The surface covered by this nanobody lay mostly toward the C-terminal end of an archaeal 6-hydroxymethyl-7,8-dihydropterin pyrophosphokinase, where helices, loops and a short strand offered a largely polar face. Nothing was measured at the bench: the structures and all effects on binding came from a model's predictions.

Target sequence: MKWEEWVVWYNRIKDALNYSIVDDSSAATLLSTLIKDKALDLERLRTVIEGKDVIVFGAGPSLLESLSSICSSDPSTHARIRSRFVFIAADGASRALIEHGIRPDVVVTDLDGDHEYLLCADALGSIMVVHAHGDNINLIKFLVPLLRNIICTTQVRPLHNVHNFGGFTDGDRAVFIADAMGARSITLAGMDLGSVIGQYSKPKPYPVNSSVKVVKMKFAKQLLEHLASQTNARLYNLSPSSIEGFTNIAYEDLLQIKD

Starting nanobody: QVQLQESGGGLVQAGGSLRLSCAASGNILSKNVVGWYRQAPGKEREFVASIGRNGNARYADSVKGRFTISRDNAKNTVYLQMNSLKPEDTAVYYCAVRKPGPRGRFGEYDYWGQGTQVTVSS

Modelled complex:
Amino acid sequence: MKWEEWVVWYNRIKDALNYSIVDDSSAATLLSTLIKDKALDLERLRTVIEGKDVIVFGAGPSLLESLSSICSSDPSTHARIRSRFVFIAADGASRALIEHGIRPDVVVTDLDGDHEYLLCADALGSIMVVHAHGDNINLIKFLVPLLRNIICTTQVRPLHNVHNFGGFTDGDRAVFIADAMGARSITLAGMDLGSVIGQYSKPKPYPVNSSVKVVKMKFAKQLLEHLASQTNARLYNLSPSSIEGFTNIAYEDLLQIKD
Amino acid sequence: QVQLQESGGGLVQAGGSLRLSCAASGNILSKNVVGWYRQAPGKEREFVASIGRNGNARYADSVKGRFTISRDNAKNTVYLQMNSLKPEDTAVYYCAVRKPGPRGRFGEYDYWGQGTQVTVSS
């Protein structure tokens, strides 16, 4: 998404959720300064994604069912899926993939997931697409110095080493990244977009504020439906959610996706 | 009825260039995904390039770096610039249009042009 279009979405999100453009800009500047020249070239991400079939794994309640379906395929079918598809994990979904013996090719995160699994994904060679916003400045200071395979994003005006592809939550941002990098197809898994908190979403002792999550998921759905009205990528959904412009399919249909 | 018309085909020497155009009635090209496909004699139709409403382009590996798809919304026209042409690029080239998102189970194209012949001599 172009900056001029994204800023309209950002202002709606910021006003609805009371975000600070000053804090978001400070986080982007901090991330830019910490990463200096160690950020991977975008061409590394483009090489992984361009012309490929992509599965984006969100941390929604249906994630484990989708992973179980893919992993319990006969070994030949599982190997064909793994060789054909690029796996992008949104934050907490990276833990689920690693626990199933799957290295995500790309992890899209604002660093609020399980830190040991984020560091594990990086150590396994996953490209870590790290997002800066006003609420994760301390996590950026702590975790970013430990990451080797990093590309940076922001939700405000981009910097020379901090990009903006559009998207808001880790899940929908991963879809915007895949589209911007020229994916042939994008299939959603674990992208339920409801108020129900998935097992891998956030391991907190207390429930998150359901009204905030509902607002975030509404924006996520609206952004994905907007992308679906714009992209030349073919769009599919393994999740039980209904997103206009995405075709709901079963895991058995993955190998039938054509150019 | 929507009608798509390709133009700009013809005979060209290897290493040469051609620019194909796809025109349509109304604003259908600006509202939709536009693709170029080609079919050589005795072969199945194959993907060449596509462009989304957001301007994002995708290319077949065989043409990447040589071909460029573009859209001019003011002229309601989509172009395929074909450079460094090879004899294996010889085919009938089709413009096709689909709504963004799914139409049919696997995103089939809604409308196809009649095609324009491109012949690349050695």

Numbering runs sequentially along each chain and follows no antibody scheme. At the outset, the binder's CDR2 lay against target D179, Q230 and N232, while CDR3 reached past target R234 toward G245 and D253. Every change was made in the binder, and each variant was compared with the template, the best design up to that point.

## Variant 1: G52S and F106L

The pair G52S and F106L ranked far lower than the starting design. Binder G52 had grazed target Q230, T231 and N232, and binder F106 had rested on target Y236, Q256 and I257. The variant could not be placed reliably, so crowding by serine and loss of aromatic packing both remained possible causes.

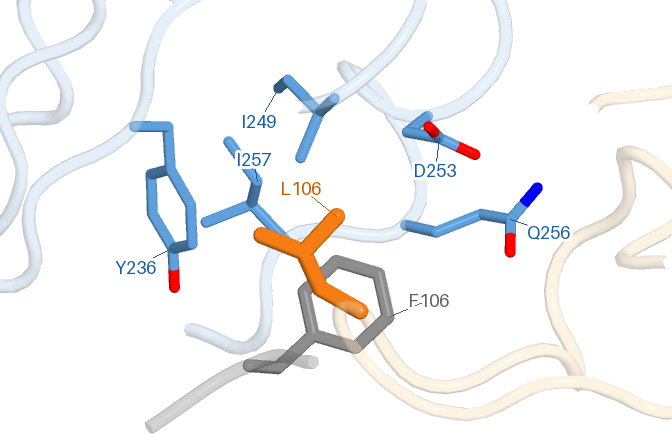
F106L is shown near target Y236, Q256 and I257, with the old side chain gray, the new one orange and target residues blue. Throughout, dashed lines are the polar contacts of just the one model drawn; some don't hold up in repeat predictions, and the text doesn't count them.

## Variant 2: R53Y

R53Y was computed to be strongly unfavorable. The arginine had hydrogen-bonded to the backbone of target S229 and held target Q230 through packing and a main-chain bond. No dependable pose emerged for tyrosine, whose rigid ring probably could not copy the reach of a flexible hydrogen-bond donor.

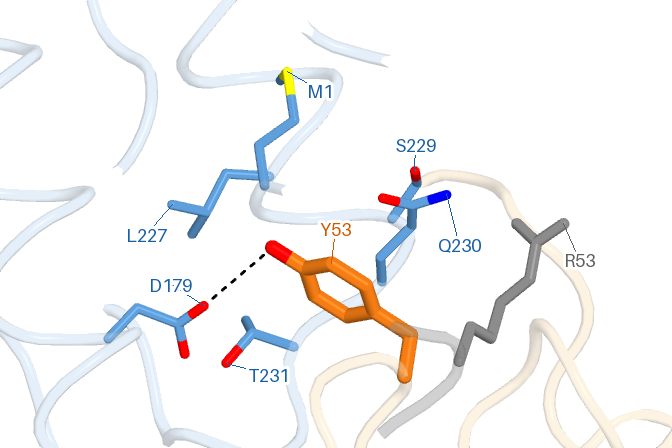
R53Y is shown beside target S229, Q230 and T231.

## Variant 3: S50N and G107N

Together, S50N and G107N ranked higher, and this variant became the template. Binder N50 hydrogen-bonded to target N232, though without serine's additional backbone bond, and binder N107 kept the backbone bond to target R234. Elsewhere, binder F106 gained packing against target D253, while binder N56 lost a hydrogen bond to target D179. This mixed exchange neither explained the gain clearly nor singled out either change.

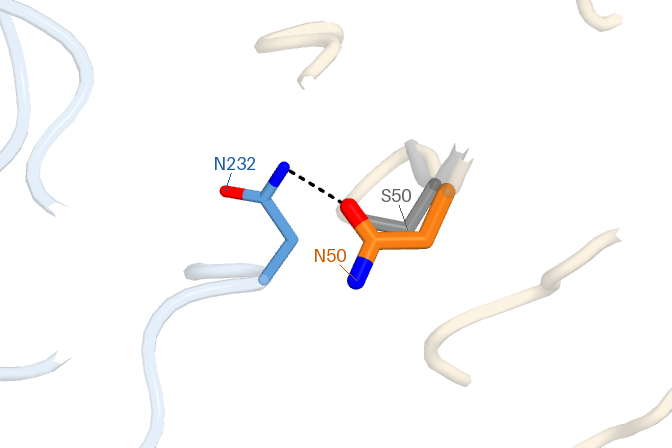
S50N is shown with target N232.

## Variant 4: N54Q and N107W

Combining N54Q with N107W sent the ranking sharply lower. Binder N54 had hydrogen-bonded to target D179 and the backbone of Q230, while binder N107 had made a backbone bond to target R234. The longer amide may have overshot its partner, or the indole may have lacked room, but no trustworthy pose was available to decide.

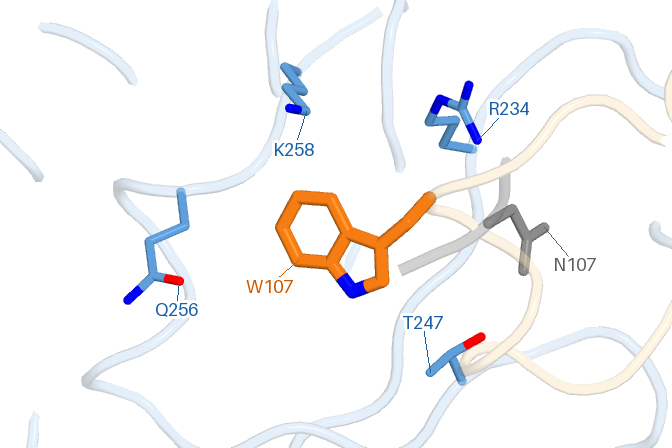
N107W is laid onto the template's pose near target R234, T247, Q256 and K258.

## Variant 5: R98V

With R98V, the design ranked far lower. Binder R98 had sat close to target R234, a potentially repulsive pairing, but had also hydrogen-bonded to the backbone of target N232. Valine removed both charge and donor, and the pose became uncertain, suggesting that the arginine contributed more than the repulsion cost.

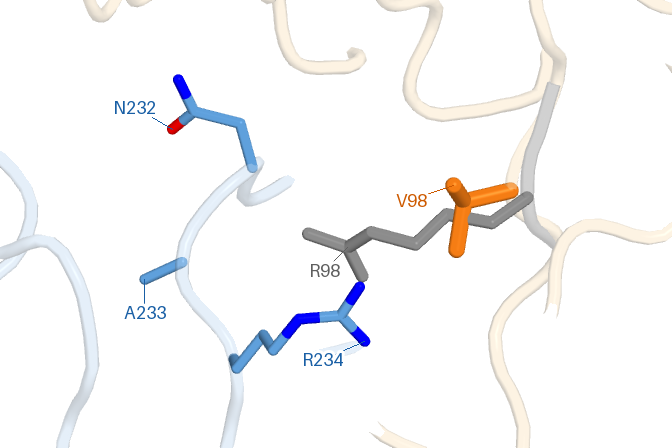
R98V is overlaid on the template's pose beside target N232, A233 and R234.

## Variant 6: R58S and G104P

R58S with G104P was computed to be highly unfavorable. In the template, binder R58 lay against target R184 and formed a salt bridge with target D259, while binder G104 brushed target T247. Serine could not supply that charge, and proline would restrict the loop. Either might explain why the variant found no convincing placement.

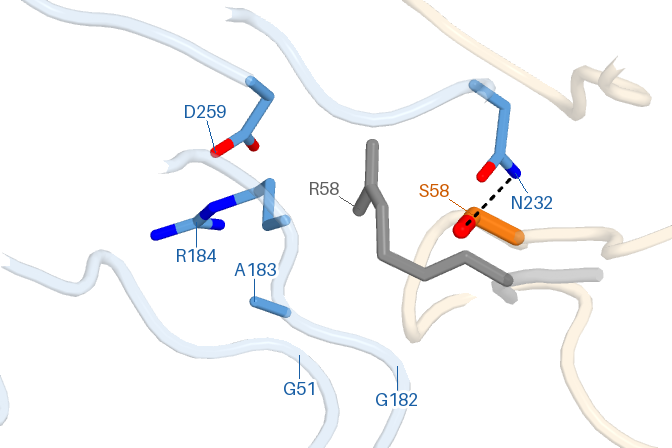
R58S is shown among target residues including R184, N232 and D259.

## Variant 7: F106N

F106N ranked lower than the template. The phenyl ring had spread over target Y236, D253, Q256 and I257, whereas asparagine held no steady contact. The salt bridge from binder R105 to target D253 also disappeared. Binder G101 gained a main-chain bond with target A228 and binder N107 settled against target R234, but these apparently did not replace the ring's broad packing.

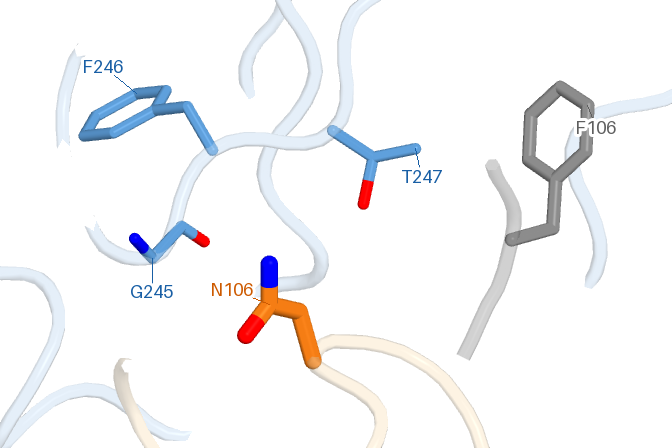
F106N is shown near target G245, F246 and T247, with the old binder laid onto the new pose.

## Variant 8: G52N

On its own, G52N ranked far lower. Glycine had made only glancing contact with target Q230, T231 and N232, yet replacing it left the pose unresolved. Like the earlier variant containing G52S, this was consistent with a site that had little room for a side chain, or that needed glycine's backbone freedom.

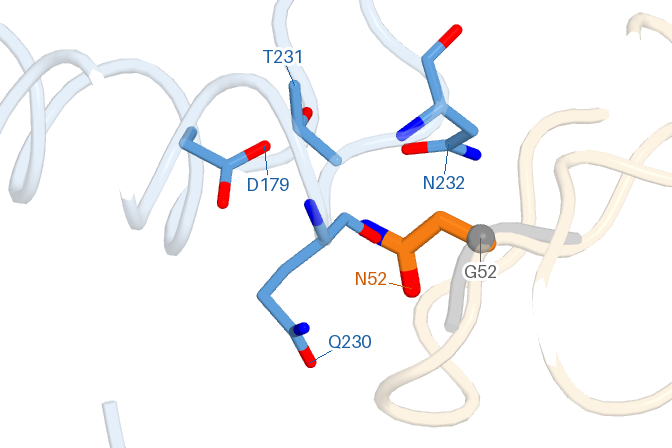
G52N is placed on the template's pose beside target Q230, T231 and N232.

## Variant 9: N54T

The computed effect of N54T was strongly unfavorable. Asparagine had linked target D179 and Q230, and the threonine variant had no reliable pose. Although also polar, threonine is shorter and branches near the backbone, so it probably could not reproduce the amide's geometry.

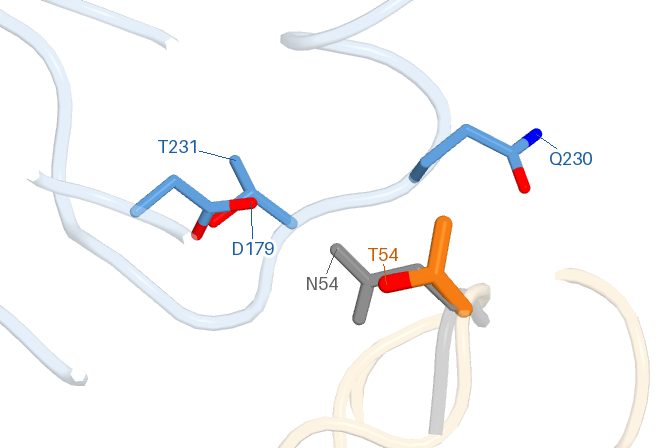
N54T is superimposed on the template's pose with target D179, Q230 and T231.

## Variant 10: R98K

R98K ranked far below the template. Lysine preserved the positive charge, but the arrangement in which arginine bonded to the backbone of target N232 gave way to an uncertain pose. Taken with R98V, this pointed to the reach and flat hydrogen-bonding group of arginine as more important than charge alone.

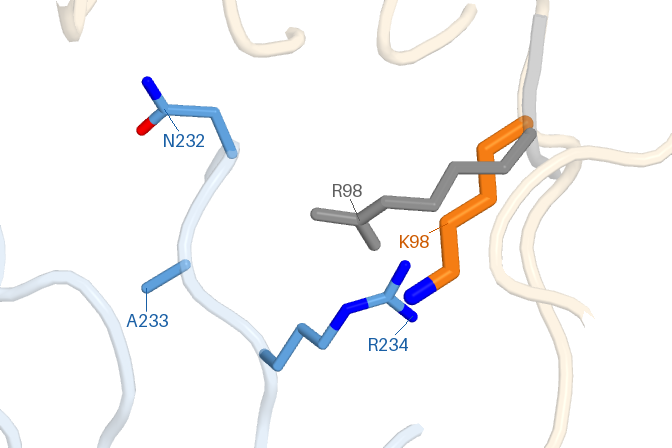
R98K is laid onto the template's pose next to target N232, A233 and R234.

## Variant 11: N54Y and Y109K

The variant carrying N54Y and Y109K ranked much lower. Binder N54 had engaged target D179 and Q230, whereas binder Y109 had only skimmed target R234. New contacts could not be assigned with confidence. Losing asparagine was a plausible cause, given N54T, although a lysine near the target's arginine may also have hurt.

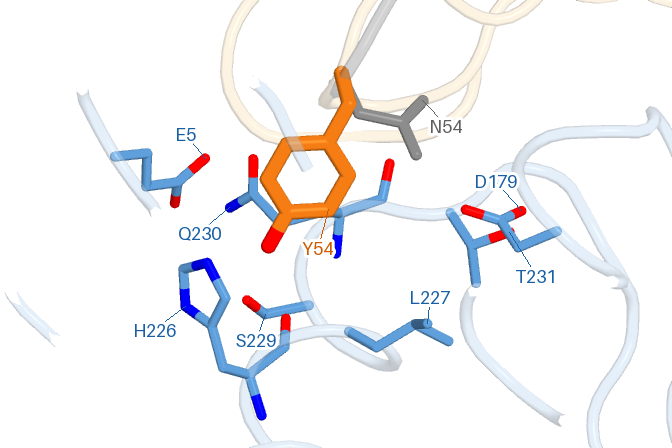
N54Y is overlaid on the template's pose near target D179, H226 and Q230.

## Variant 12: P102S

P102S ranked far higher and was carried forward in the new template. Proline had scarcely reached target G245. Serine packed against target L235, hydrogen-bonded to its backbone, and made backbone bonds with target G245 and T247.

Neighboring binder residues also engaged: P100 packed against target Q230, and G101 and G104 gained backbone bonds to target A228 and T247, respectively, although F106 lost its packing on target D253. Serine supplies a hydroxyl and a backbone NH, both absent from proline, which probably let the loop pair with the target's exposed main chain.

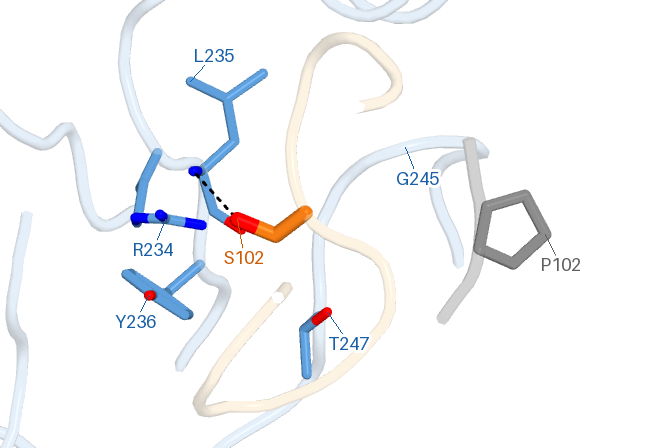
P102S is shown with target L235, G245 and T247, the old binder laid onto the new pose.

## Variant 13: N50D and R105I

N50D plus R105I was computed to be very unfavorable. Binder N50 had packed against and hydrogen-bonded to target N232, and binder R105 had formed a salt bridge with target D253 and a backbone bond to Y236. Aspartate lacks the amide's donor and isoleucine cannot pair with a carboxylate, but without a credible pose or separate variants neither could be held responsible.

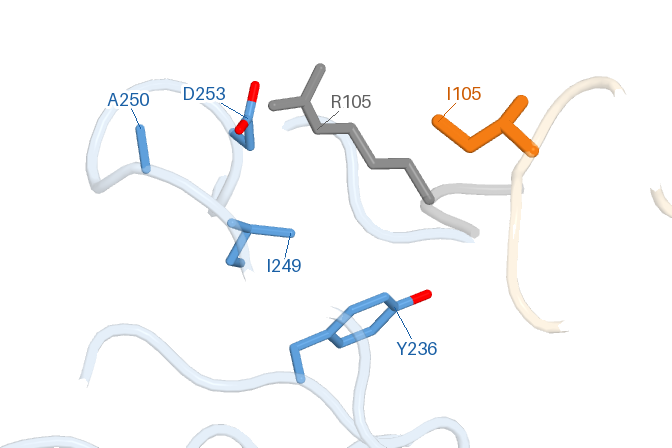
R105I is set on the template's pose near target Y236, I249 and D253.

## Variant 14: G104I

G104I lowered the ranking. Glycine's backbone hydrogen bond to target T247 dwindled to a faint touch with isoleucine. Binder P100 also lost its packing on target Q230, as did binder S102 on target L235, suggesting that the branched side chain disturbed the neighboring stretch of loop.

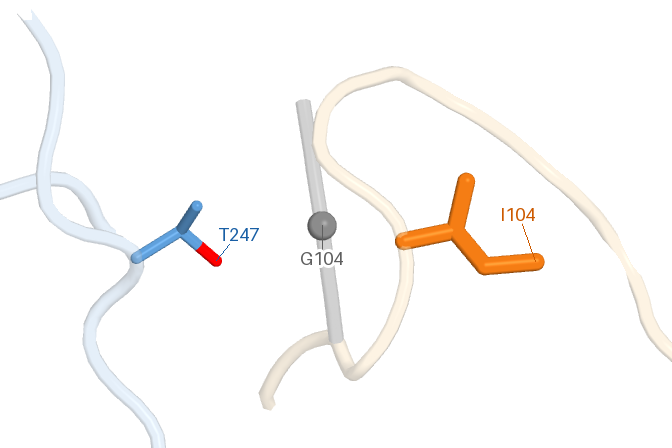
G104I is shown beside target T247.

## Variant 15: N50L and P100V

With N50L and P100V, the design ranked far lower. Leucine could not replace the side-chain hydrogen bonding of binder N50 at target N232, and valine lacked the ring that binder P100 had laid against target S229 and Q230. The pose was too doubtful to show which loss mattered.

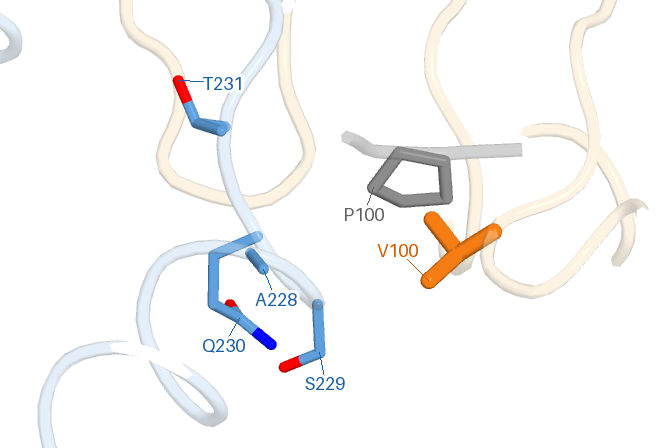
P100V is laid onto the template's pose beside target A228, S229, Q230 and T231.

## Variant 16: G101P and G104Y

G101P and G104Y were jointly computed to be strongly unfavorable. Binder P101 packed against target G245 in place of glycine's main-chain bond with target A228, and binder Y104 lost the bond to target T247 without finding a steady partner. In CDR2, N54 and N56 lost hydrogen bonds to target D179. New contacts from binder Y37 to target D259, and from binder F106 to target Y236 and I249, suggested a shifted nanobody whose gains did not cover its losses.

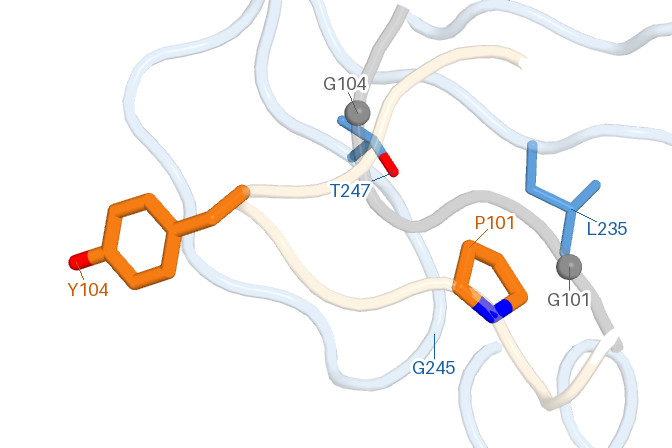
G101P and G104Y are shown with target L235, G245 and T247, the old binder laid onto the new pose.

## Variant 17: P100L

P100L ranked below the template. Leucine kept the packing on target S229 but not on Q230. Binder Y37 and F106 gained the same contacts as in the preceding variant, while hydrogen bonds were lost from binder R53 to target S229 and from binder N54 and N56 to target D179. Proline's compact ring may therefore have helped both loops sit on the target together.

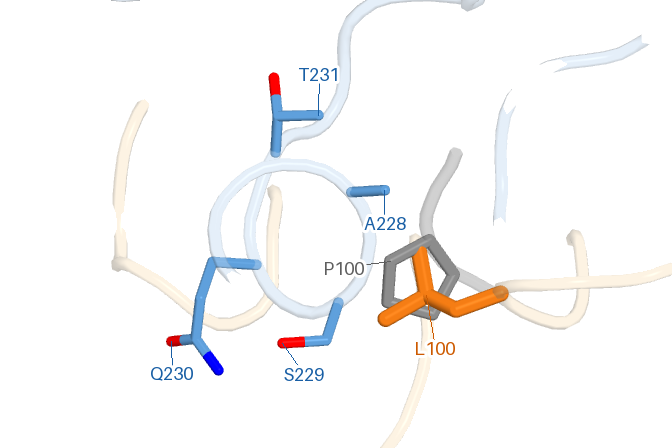
P100L is shown next to target A228, S229, Q230 and T231.

## The resulting design

The best design overall was variant 12, carrying S50N, G107N and P102S. It ranked far higher than the start, and its predicted interface was of moderate confidence.

Final sequence: QVQLQESGGGLVQAGGSLRLSCAASGNILSKNVVGWYRQAPGKEREFVANIGRNGNARYADSVKGRFTISRDNAKNTVYLQMNSLKPEDTAVYYCAVRKPGSRGRFNEYDYWGQGTQVTVSS

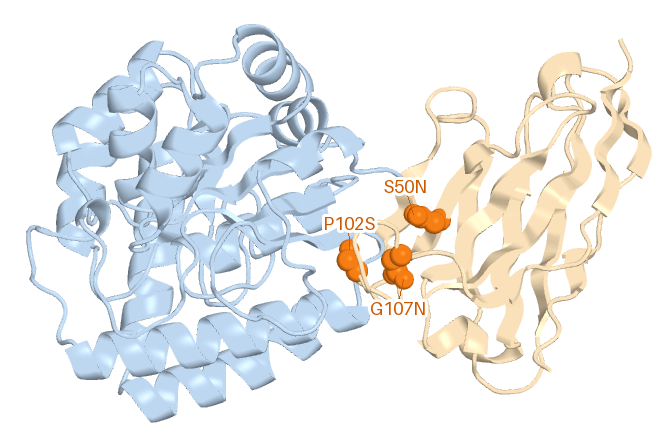
The whole final complex is shown with the target pale blue, the binder pale orange and the side chains that differ from the start as orange spheres.

## What the predictions favored

The predictions favored a binder able to hydrogen-bond with the target's exposed backbone. The clearest gain came from a small polar serine at binder position 102, facing target L235, G245 and T247. Around it, the preferred loop kept proline at 100 and glycine at 104, along with a glycine at 101 that was never changed alone.

Near target D179 and S229 to N232, the predictions favored glycine at binder position 52, arginine at 53 and 98, and asparagine at 54. Toward target Q256, they preferred phenylalanine to a small polar residue at binder position 106. Binder N50 and N107, and the salt bridges from binder R58 and R105 to target D259 and D253, also belonged to the favored interface, though these positions were varied only in paired changes.

The changes to avoid, on these predictions, were adding bulk at binder G52 or G104, removing the ring at 100 or 106, and replacing a well-placed arginine or asparagine, even with a residue of similar charge or polarity.